Target, the human macrophage mannose receptor: GIPKCPEDWGASSRTSLCFKLYAKGKHEKKTWFESRDFCRALGGDLASINNKEEQQTIWRLITASGSYHKLFWLGLTYGSPSEGFTWSDGSPVSYENWAYGEPNNYQNVEYCGELKGDPTMSWNDINCEHLNNWICQIQKGQTPKPD

Starting antibody Fv, numbered sequentially along each chain: VH: QVQLVQSGAEVKKPGSSVKVSCKASGGTFDRYAIGWVRQAPGQGLEWVGSVLPISGTANYARKFQGRVTITADKSSNIAYMELTSLRFEDTAVYYCARSPGMIFPFFTSAVGGGFGVWGQGTTVTVSS VL: QSALTQPPSASGSPGQSVTISCTGTYNDIEKSNKVSWYQQHAGKVPKLMIFEFRNDLSGVPDRFSGSKSGNTASLTVSGLQAEDEADYYCSSVDSNLNELVFGGGTKLTVL

In silico complex, binder last:
């Protein structure tokens, strides 16, 4: 049959990715590295946003779950001066939706990217050790391992 | 999880030097900045300097330039602060502290946004 | 001698909110996302309460929050409790100089 997303994951209709939001209370929020490892343990990765359709899919998940104005780790991390920001899944960062004036932390500390769960869906760079909500991705047809 | 354990109290004469150690255990050391913060009796906190052990890069407060050397031995997970030409006003508790996050990229600065893990402090008393 | 100015004292009654200010410059505060706040009880080591304006550290009560307006960063303690009585220090990073600086400290008294 046609590869599909699992029941509790949001489908991007024209791309191969499925997304799931993890909005948590303070004690269950994770650092960027912990979030990446969590998603990888499911068989996926932290979410990449490669185009407007994937952005819109995540926005629909945010609105459907009542997660307005929450902040979420994306797979964005700073690789090096020559690479800039990269996606943890290895895909190139070609589509960008940085907030005005972002990124602004790249000179002093290890940086990771978060998504603002508001209508702008904009990105902000912050210290990777902050505790945050996160978004995982998997491929269509993939069955995530139990979390 | 990570703990910072400092060397014991020191009593020094004016004009001498002191070297305080700070050993990290229970966690990764080399990619986090190790800073030194002092507190004179009844006074506030004062940043002395920081080191990034993986590169050896160190940054010092201008007040201490020329009198302080901060180093790290990443193989033993020990950072050091040496303060020379000691004065009575150098009497203080000296804390080592680790940045909450890794310092990346380039290792061009050992100065992060703050200090999340603190050692117990080392009292240095300068008296004649 | 700090570039960051804090009031030397602040007070409030249990259950009230108190705000402690930390005033600097454009490069220290207004432009910076690197302001942090520390709590220090008498005879104890400092504890990081707010990291880069955020309360997302383990072991820090939700009633502590950080914010800024112009050249002033603020620590707000809501629902004040007796154990909040301590000294509070702000810090900032001047990225042009690669220096961290602390404020002079504020003694918070719970009445």
């Amino acid at each position: 049959g046609i590869p599909k997303c699992p029941e509790d994951w949001g489908a991007s209709s024209r791309t191969s990715l499925c997304f799931k939001l993890y909005a948590k209370g303070k004690h269950e929020k994770k650092t960027w590295f912990e979030s990446r490892d969590f998603c990888r343990a499911l068989g996926g990765d932290l979410a990449s946003i490669n185009n407007k359709e994937e952005q819109q899919t995540i926005w629909r998940l945010i609105t459907a779950s009542g997660s307005y104005h929450k902040l979420f780790w994306l797979g964005l991390t700073y690789g090096s001066p020559s690479e800039g920001f990269t996606w943890s899944d290895g895909s190139p960062v070609s589509y960008e939706n940085w907030a005005y004036g972002e990124p602004n932390n790249y000179q002093n500390v290890e940086y990771c990217g978060e998504l603002k769960g508001d209508p702008t869906m904009s990105w902000n760079d912050i210290n990777c050790e902050h505790l945050n909500n996160w978004i995982c991705q998997i491929q269509k047809g993939q069955t995530p391992k139990p979390d | 999880q990570v703990q910072l354990v400092q060397s014991g109290a020191e009593v020094k004469k004016p004009g001498s030097s002191v070297k305080v150690s700070c050993k990290a255990s229970g966690g990764t050391f080399d990619r986090y900045a190790i800073g030194w913060v002092r507190q004179a009796p009844g006074q506030g906190l004062e940043w002395v300097g920081s080191v990034l052990p993986i590169s050896g890069t160190a940054n010092y407060a201008r007040k201490f330039q020329g009198r302080v050397t901060i180093t790290a031995d990443k193989s033993s997970n020990i950072a050091y602060m040496e303060l020379t030409s000691l004065r009575f006003e150098d009497t203080a508790v000296y804390y080592c502290a680790r940045s909450p996050g890794m310092i990346f990229p380039f290792f061009t600065s050992a100065v992060g946004g703050g200090f999340g893990v603190w050692g117990q402090g080392t009292t240095v008393t300068v008296s004649s | 001698q700090s570039a960051l100015t804090q009031p030397p004292s602040a007070s409030g009654s249990p259950g009230q909110s108190v705000t402690i200010s930390c005033t600097g410059t454009y490069n220290d505060i207004e432009k910076s996302n690197k302001v942090s706040w520390y709590q220090q009880h008498a005879g104890k080591v400092p504890k990081l309460m707010i990291f880069e304006f955020r309360n997302d550290l383990s072991g820090v009560p939700d009633r502590f929050s950080g914010s800024k307006s112009g050249n002033t960063a603020s620590l707000t303690v809501s629902g004040l409790q007796a154990e909040d009585e301590a000294d509070y220090y702000c810090s900032s990073v001047d990225s042009n100089l690669n220096e961290l600086v602390f404020g002079g400290g504020t003694k918070l008294t719970v009445l």

Every structure and outcome here comes from computation rather than measurement.

## Trial 1: heavy-chain 106

Applied to the starting baseline, leucine in place of heavy-chain Phe106 is predicted to disfavor binding. The CDR-H3 phenylalanine rests against the target's loop residues Ser80 and Pro81, while the variant cannot be placed reliably. Aromatic rings stack well on proline, which branched leucine may fail to imitate.

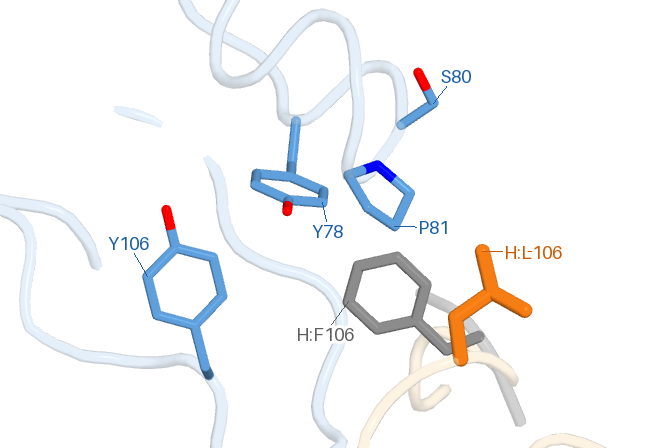
Leucine (orange) in place of heavy-chain Phe106 (gray), with target Tyr78, Ser80 and Pro81 (blue). These views use one predicted model apiece and draw its polar contacts as dashes; the discussion ignores those that don't recur across predictions.

## Trial 2: light-chain 56

Tyrosine in place of light-chain Asp56 gets a predicted verdict of loss. This CDR-L2 aspartate hydrogen-bonds to target His130 and lies against both it and Leu131. With tyrosine, the binding geometry is uncertain; the site may need a short hydrogen-bond acceptor.

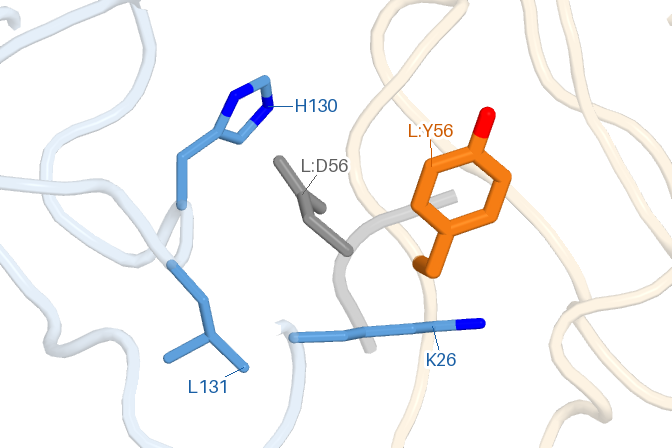
Tyrosine in place of light-chain Asp56, with target Lys26, His130 and Leu131.

## Trial 3: heavy-chain 105, light-chain 56

Introduce methionine in place of heavy-chain Pro105 and isoleucine in place of light-chain Asp56, and what you get is a predicted decline in binding. No dependable complex emerges. Isoleucine cannot supply aspartate's hydrogen bond to target His130. Pro105 makes no lasting target contact but may shape CDR-H3, so either replacement could be responsible.

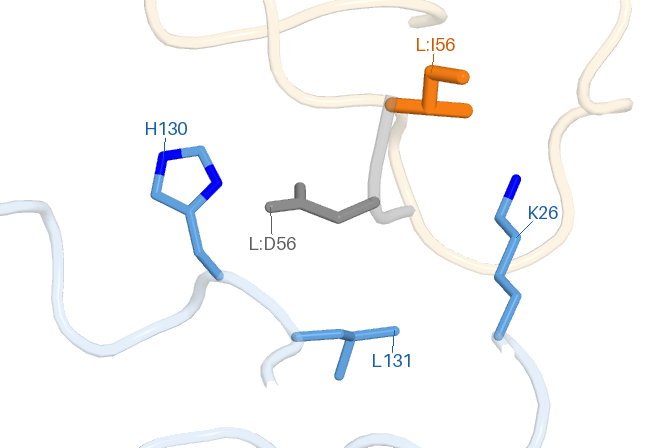
Isoleucine in place of light-chain Asp56, overlaid on the earlier pose, with target Lys26, His130 and Leu131.

## Trial 4: light-chain 52 and 54

With arginine in place of light-chain Glu52 and tyrosine in place of light-chain Arg54, the target is expected to find a looser partner. In the baseline's CDR-L2, Glu52 hydrogen-bonds to target His130, while Arg54 forms a salt bridge with Glu114 and leans on Ile126 and His130. The variant's placement is uncertain. Reversing one charge and removing another plausibly spoils this polar network.

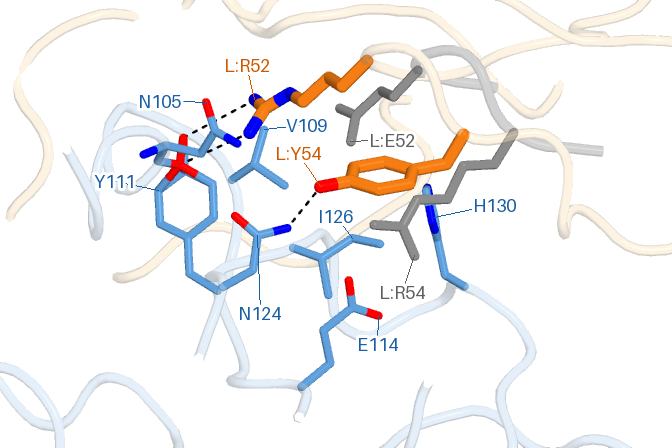
Arginine in place of light-chain Glu52 and tyrosine in place of light-chain Arg54, with target Glu114, Ile126 and His130.

## Trial 5: heavy-chain 106, light-chain 56

Lysine in place of heavy-chain Phe106, with tyrosine in place of light-chain Asp56, leaves the predicted hold looser than the baseline's. No trustworthy arrangement results. Lysine offers no ring for target Pro81, but the tyrosine already fares worse alone, so lysine's share is unknown.

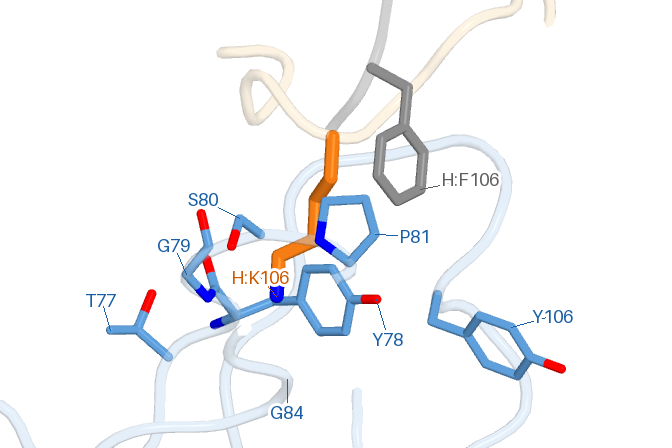
Lysine in place of heavy-chain Phe106, overlaid on the earlier pose, with target Tyr78, Ser80 and Pro81.

## Trial 6: light-chain 51 and 56

Applied to the baseline, tyrosine in place of both light-chain Phe51 and Asp56 disfavors binding in the prediction. Phe51, a framework residue, sits against target Asn127 and His130. Tyrosine preserves its ring, yet the complex is poorly defined. Losing Asp56 could account for that on its own.

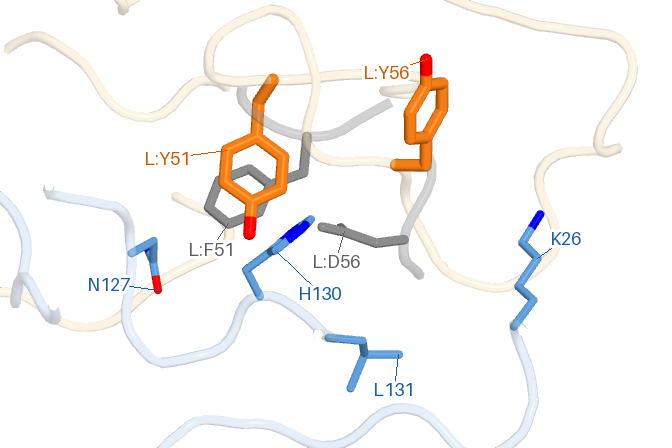
Tyrosine in place of light-chain Phe51 and Asp56, with target Asn127, His130 and Leu131.

## Trial 7: light-chain 56

For glycine in place of light-chain Asp56, the computed verdict is a loss, again without a reliable placement. Since bulky tyrosine and tiny glycine both fare worse, crowding alone is an unlikely explanation. Both lack the carboxylate that engages target His130.

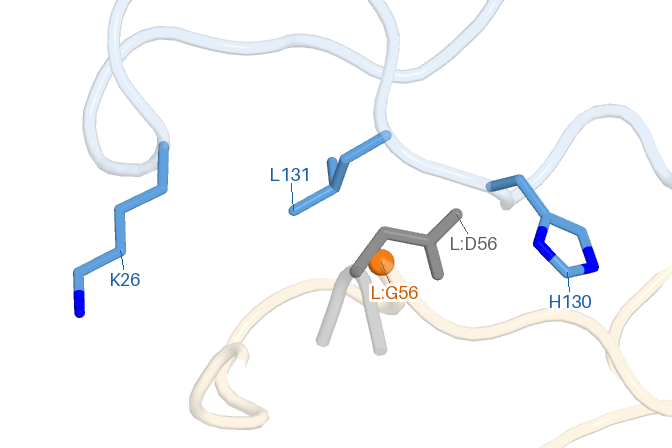
Glycine in place of light-chain Asp56, with target Lys26, His130 and Leu131.

## Trial 8: heavy-chain 107

Introduce glycine in place of heavy-chain Phe107 and predicted binding improves, making this the new baseline. Neither residue holds a persistent target contact from this CDR-H3 position, so local contacts do not explain the gain. Elsewhere, light-chain Asp56 adds a hydrogen bond to the backbone of target Leu131. A more flexible loop may let the antibody settle better.

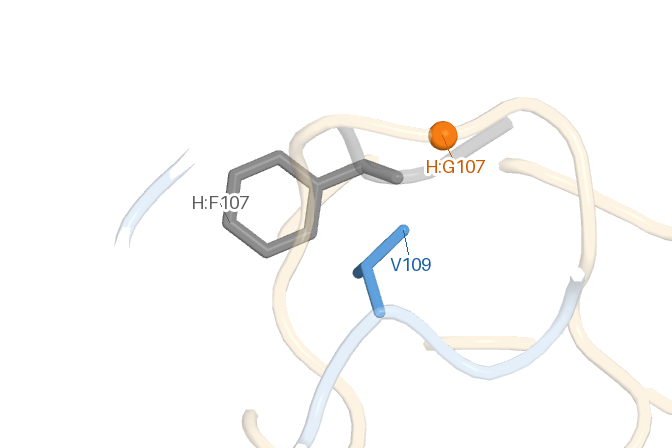
Glycine in place of heavy-chain Phe107, with target Val109.

## Trial 9: light-chain 95

If glutamine is built in place of light-chain Ser95, the target is predicted to find an essentially unchanged partner. The CDR-L3 serine only grazes target Gln107, and glutamine finds no stable contact, so little is at stake. The baseline keeps serine.

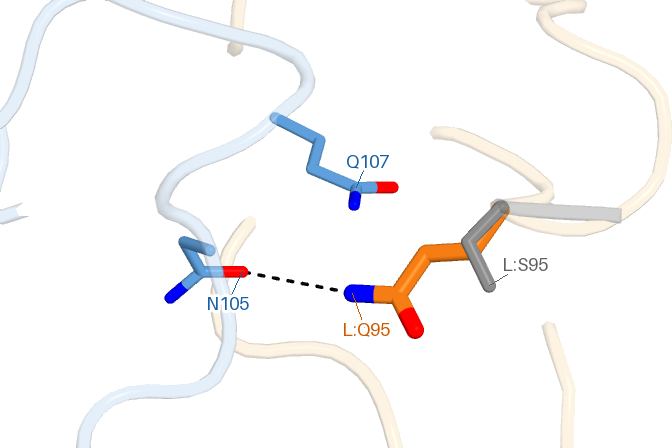
Glutamine in place of light-chain Ser95, with target Asn105 and Gln107.

## Trial 10: heavy-chain 100, light-chain 97

Lysine in place of heavy-chain Pro100, with tyrosine in place of light-chain Leu97, leaves the predicted hold much tighter. Both join the baseline. In CDR-L3, where leucine had no regular contact, tyrosine lies against target Asn108 and Val109. In CDR-H3, proline skimmed target Glu129, and lysine only skims that residue and Asn127.

Around them, heavy-chain Tyr32 now meets target Glu129, and heavy-chain Gly101 and Thr108 gain backbone hydrogen bonds to Glu129 and Asn108, respectively. Removing proline may free the backbone while tyrosine adds contact surface, but their contributions cannot be separated.

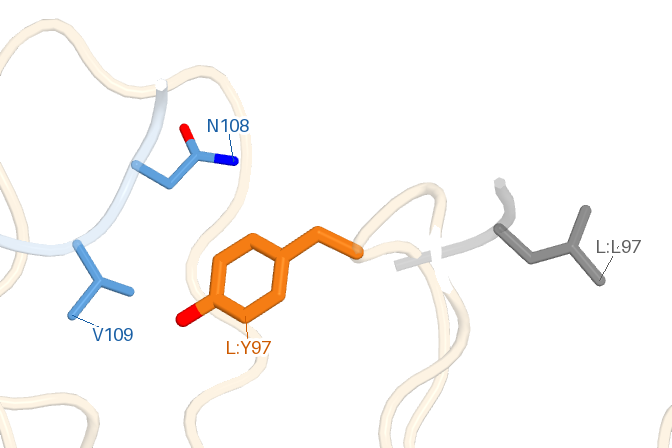
Tyrosine in place of light-chain Leu97, the old binder overlaid on the new pose, with target Asn108 and Val109.

## Trial 11: heavy-chain 101, light-chain 51

Applied to the baseline, isoleucine in place of heavy-chain Gly101 and valine in place of light-chain Phe51 are predicted to disfavor binding strongly. Isoleucine reaches target Asn127 but gives up glycine's backbone hydrogen bond to Glu129. Valine just brushes target His130, where the ring covered it and Asn127. Heavy-chain Thr108 also loses its bond to target Asn108. Backbone strain and lost packing could each contribute.

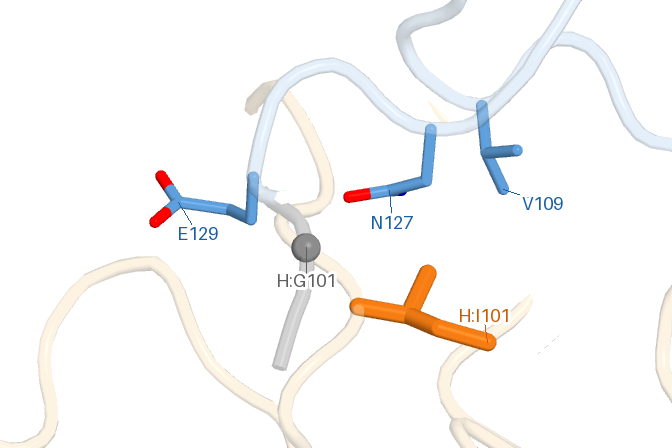
Isoleucine in place of heavy-chain Gly101, with target Val109, Asn127 and Glu129.

## Trial 12: heavy-chain 102 and 107

Phenylalanine in place of both heavy-chain Met102 and Gly107 draws a predicted verdict of loss. Phe102 still touches target Glu110 but lacks methionine's backbone-to-backbone hydrogen bond with it. Phe107 presses on target Asn108 and Val109, where glycine merely grazed Asn108, and heavy-chain Phe106 gains contact with target Tyr78.

However, heavy-chain Arg31 loses its salt bridge to target Glu110, and heavy-chain Phe104 loses its backbone bond to Asn108 and its contact with Val109. The added packing apparently cannot repay these losses.

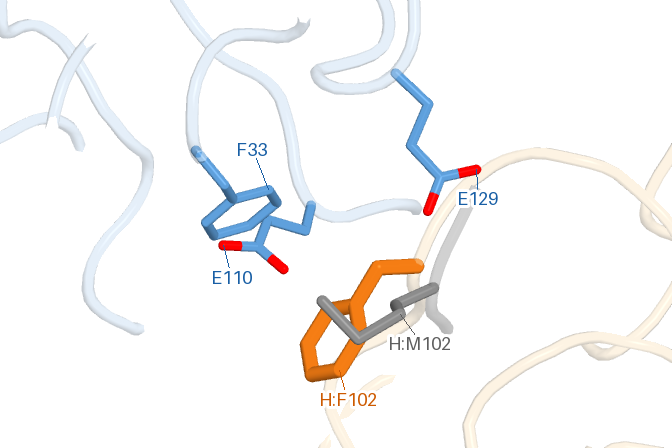
Phenylalanine in place of heavy-chain Met102, with target Phe33, Glu110 and Glu129.

## Trial 13: light-chain 51 and 95

Introduce tryptophan in place of light-chain Phe51 and glutamine in place of light-chain Ser95, and the prediction is improved binding. Both are carried forward. The larger ring keeps target Asn127 and His130 and extends to Glu129. Glutamine rests on target Tyr106, where serine had no firm contact.

Heavy-chain Ser109 gains a hydrogen bond to target Gln107. Heavy-chain Phe104 now packs against target Asn108, though it and heavy-chain Thr108 lose their backbone bonds there, and light-chain Lys34 loses its bond to target Asn105. Glutamine alone was neutral on an earlier baseline, which hints at tryptophan's role without isolating it.

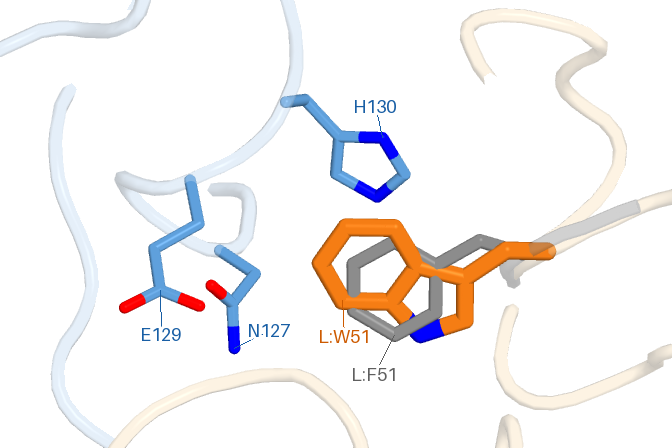
Tryptophan in place of light-chain Phe51, with target Asn127, Glu129 and His130.

## Trial 14: heavy-chain 111, light-chain 57

Given glutamine in place of heavy-chain Val111 and aspartate in place of light-chain Leu57, the target is expected to find a looser partner. The CDR-H3 replacement trades a glancing contact with target Gln107 for one with Val109. In CDR-L2, aspartate retains leucine's backbone hydrogen bond to target Lys26 but adds no salt bridge.

These local changes explain little. Farther away, light-chain Lys34 and Asn98 lose hydrogen bonds to target Tyr111 and Tyr106, respectively, and the backbone bond to target Glu129 shifts from heavy-chain Gly101 to Met102.

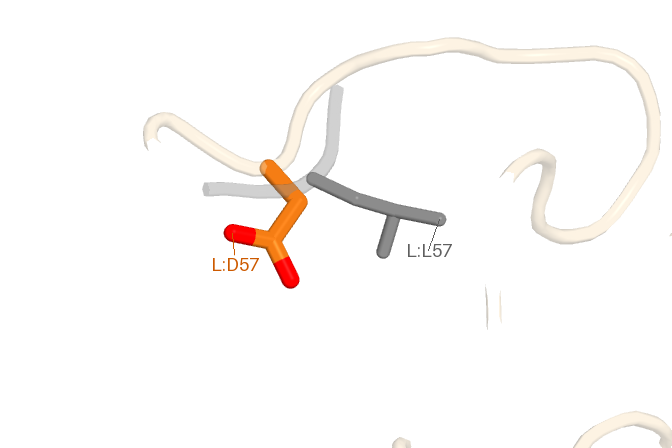
Aspartate in place of light-chain Leu57, with no target residue near enough to draw.

## Trial 15: light-chain 51

Arginine in place of light-chain Trp51 leaves the predicted hold far looser, so tryptophan stays. Arginine hydrogen-bonds to target Asn127 and still touches His130, but loses the ring's contact with Glu129. Heavy-chain Tyr32 and Gly101 also let go of Glu129, and new contacts from heavy-chain Ile103 and Val111 to target Asn108 do not compensate. A broad aromatic face seems to support this whole patch.

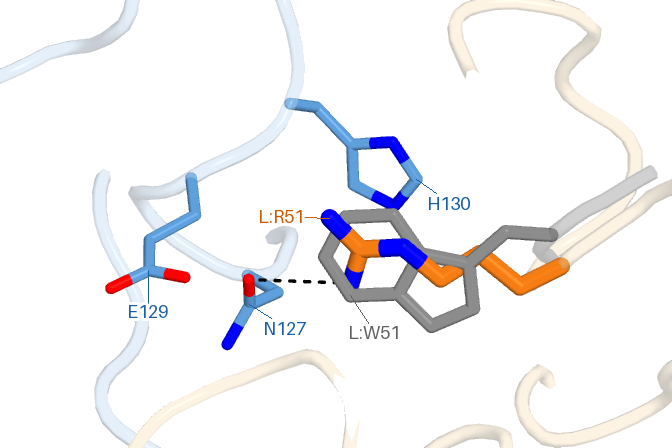
Arginine in place of light-chain Trp51, with target Asn127, Glu129 and His130.

## What the predictions favor

The best design, from trial 13, is: VH: QVQLVQSGAEVKKPGSSVKVSCKASGGTFDRYAIGWVRQAPGQGLEWVGSVLPISGTANYARKFQGRVTITADKSSNIAYMELTSLRFEDTAVYYCARSKGMIFPFGTSAVGGGFGVWGQGTTVTVSS VL: QSALTQPPSASGSPGQSVTISCTGTYNDIEKSNKVSWYQQHAGKVPKLMIWEFRNDLSGVPDRFSGSKSGNTASLTVSGLQAEDEADYYCSSVDQNYNELVFGGGTKLTVL

It carries heavy-chain Lys100 and Gly107 and light-chain Trp51, Gln95 and Tyr97. Its interface is modelled with confidence, and it is predicted to bind far better than the start.

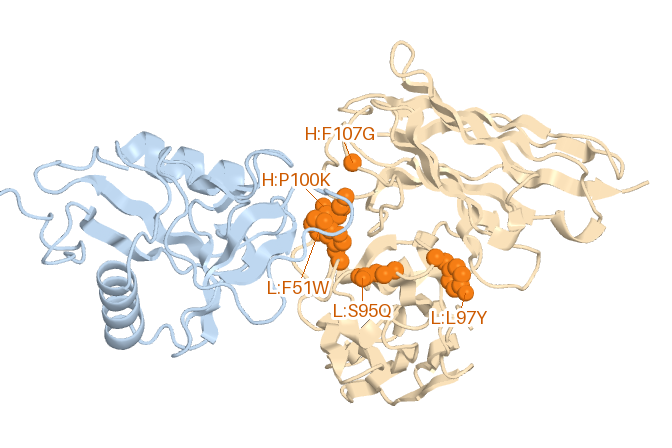
The final complex, with the target pale blue, the binder pale orange and side chains that differ from the start as orange spheres.

Around the target's Asn127 to Leu131, the predictions favor a large aromatic at light-chain 51 and aspartate at light-chain 56. Light-chain Glu52 also bonds to His130, while heavy-chain Tyr32 and the Gly101 backbone hold Glu129. Complementary charges flank this patch: light-chain Arg54 and Asp62 pair with target Glu114 and Lys26, and heavy-chain Arg31 with target Glu110.

The target's Tyr106 to Glu110 loop takes polar partners in heavy-chain Ser109 and light-chain Gln95 and Asn98. Rings at heavy-chain 104 and 106 cover its end and target Tyr78, Ser80 and Pro81. Glycine is favored at heavy-chain 107. Lys100 on that chain and light-chain Tyr97 are supported only as a pair, and neither is a main contact in the final model.

The predictions argue against removing light-chain Asp56, losing the ring at light-chain 51 or heavy-chain 106, and, more tentatively, altering the charges at light-chain 52 and 54 or adding CDR-H3 bulk at the cost of backbone hydrogen bonds.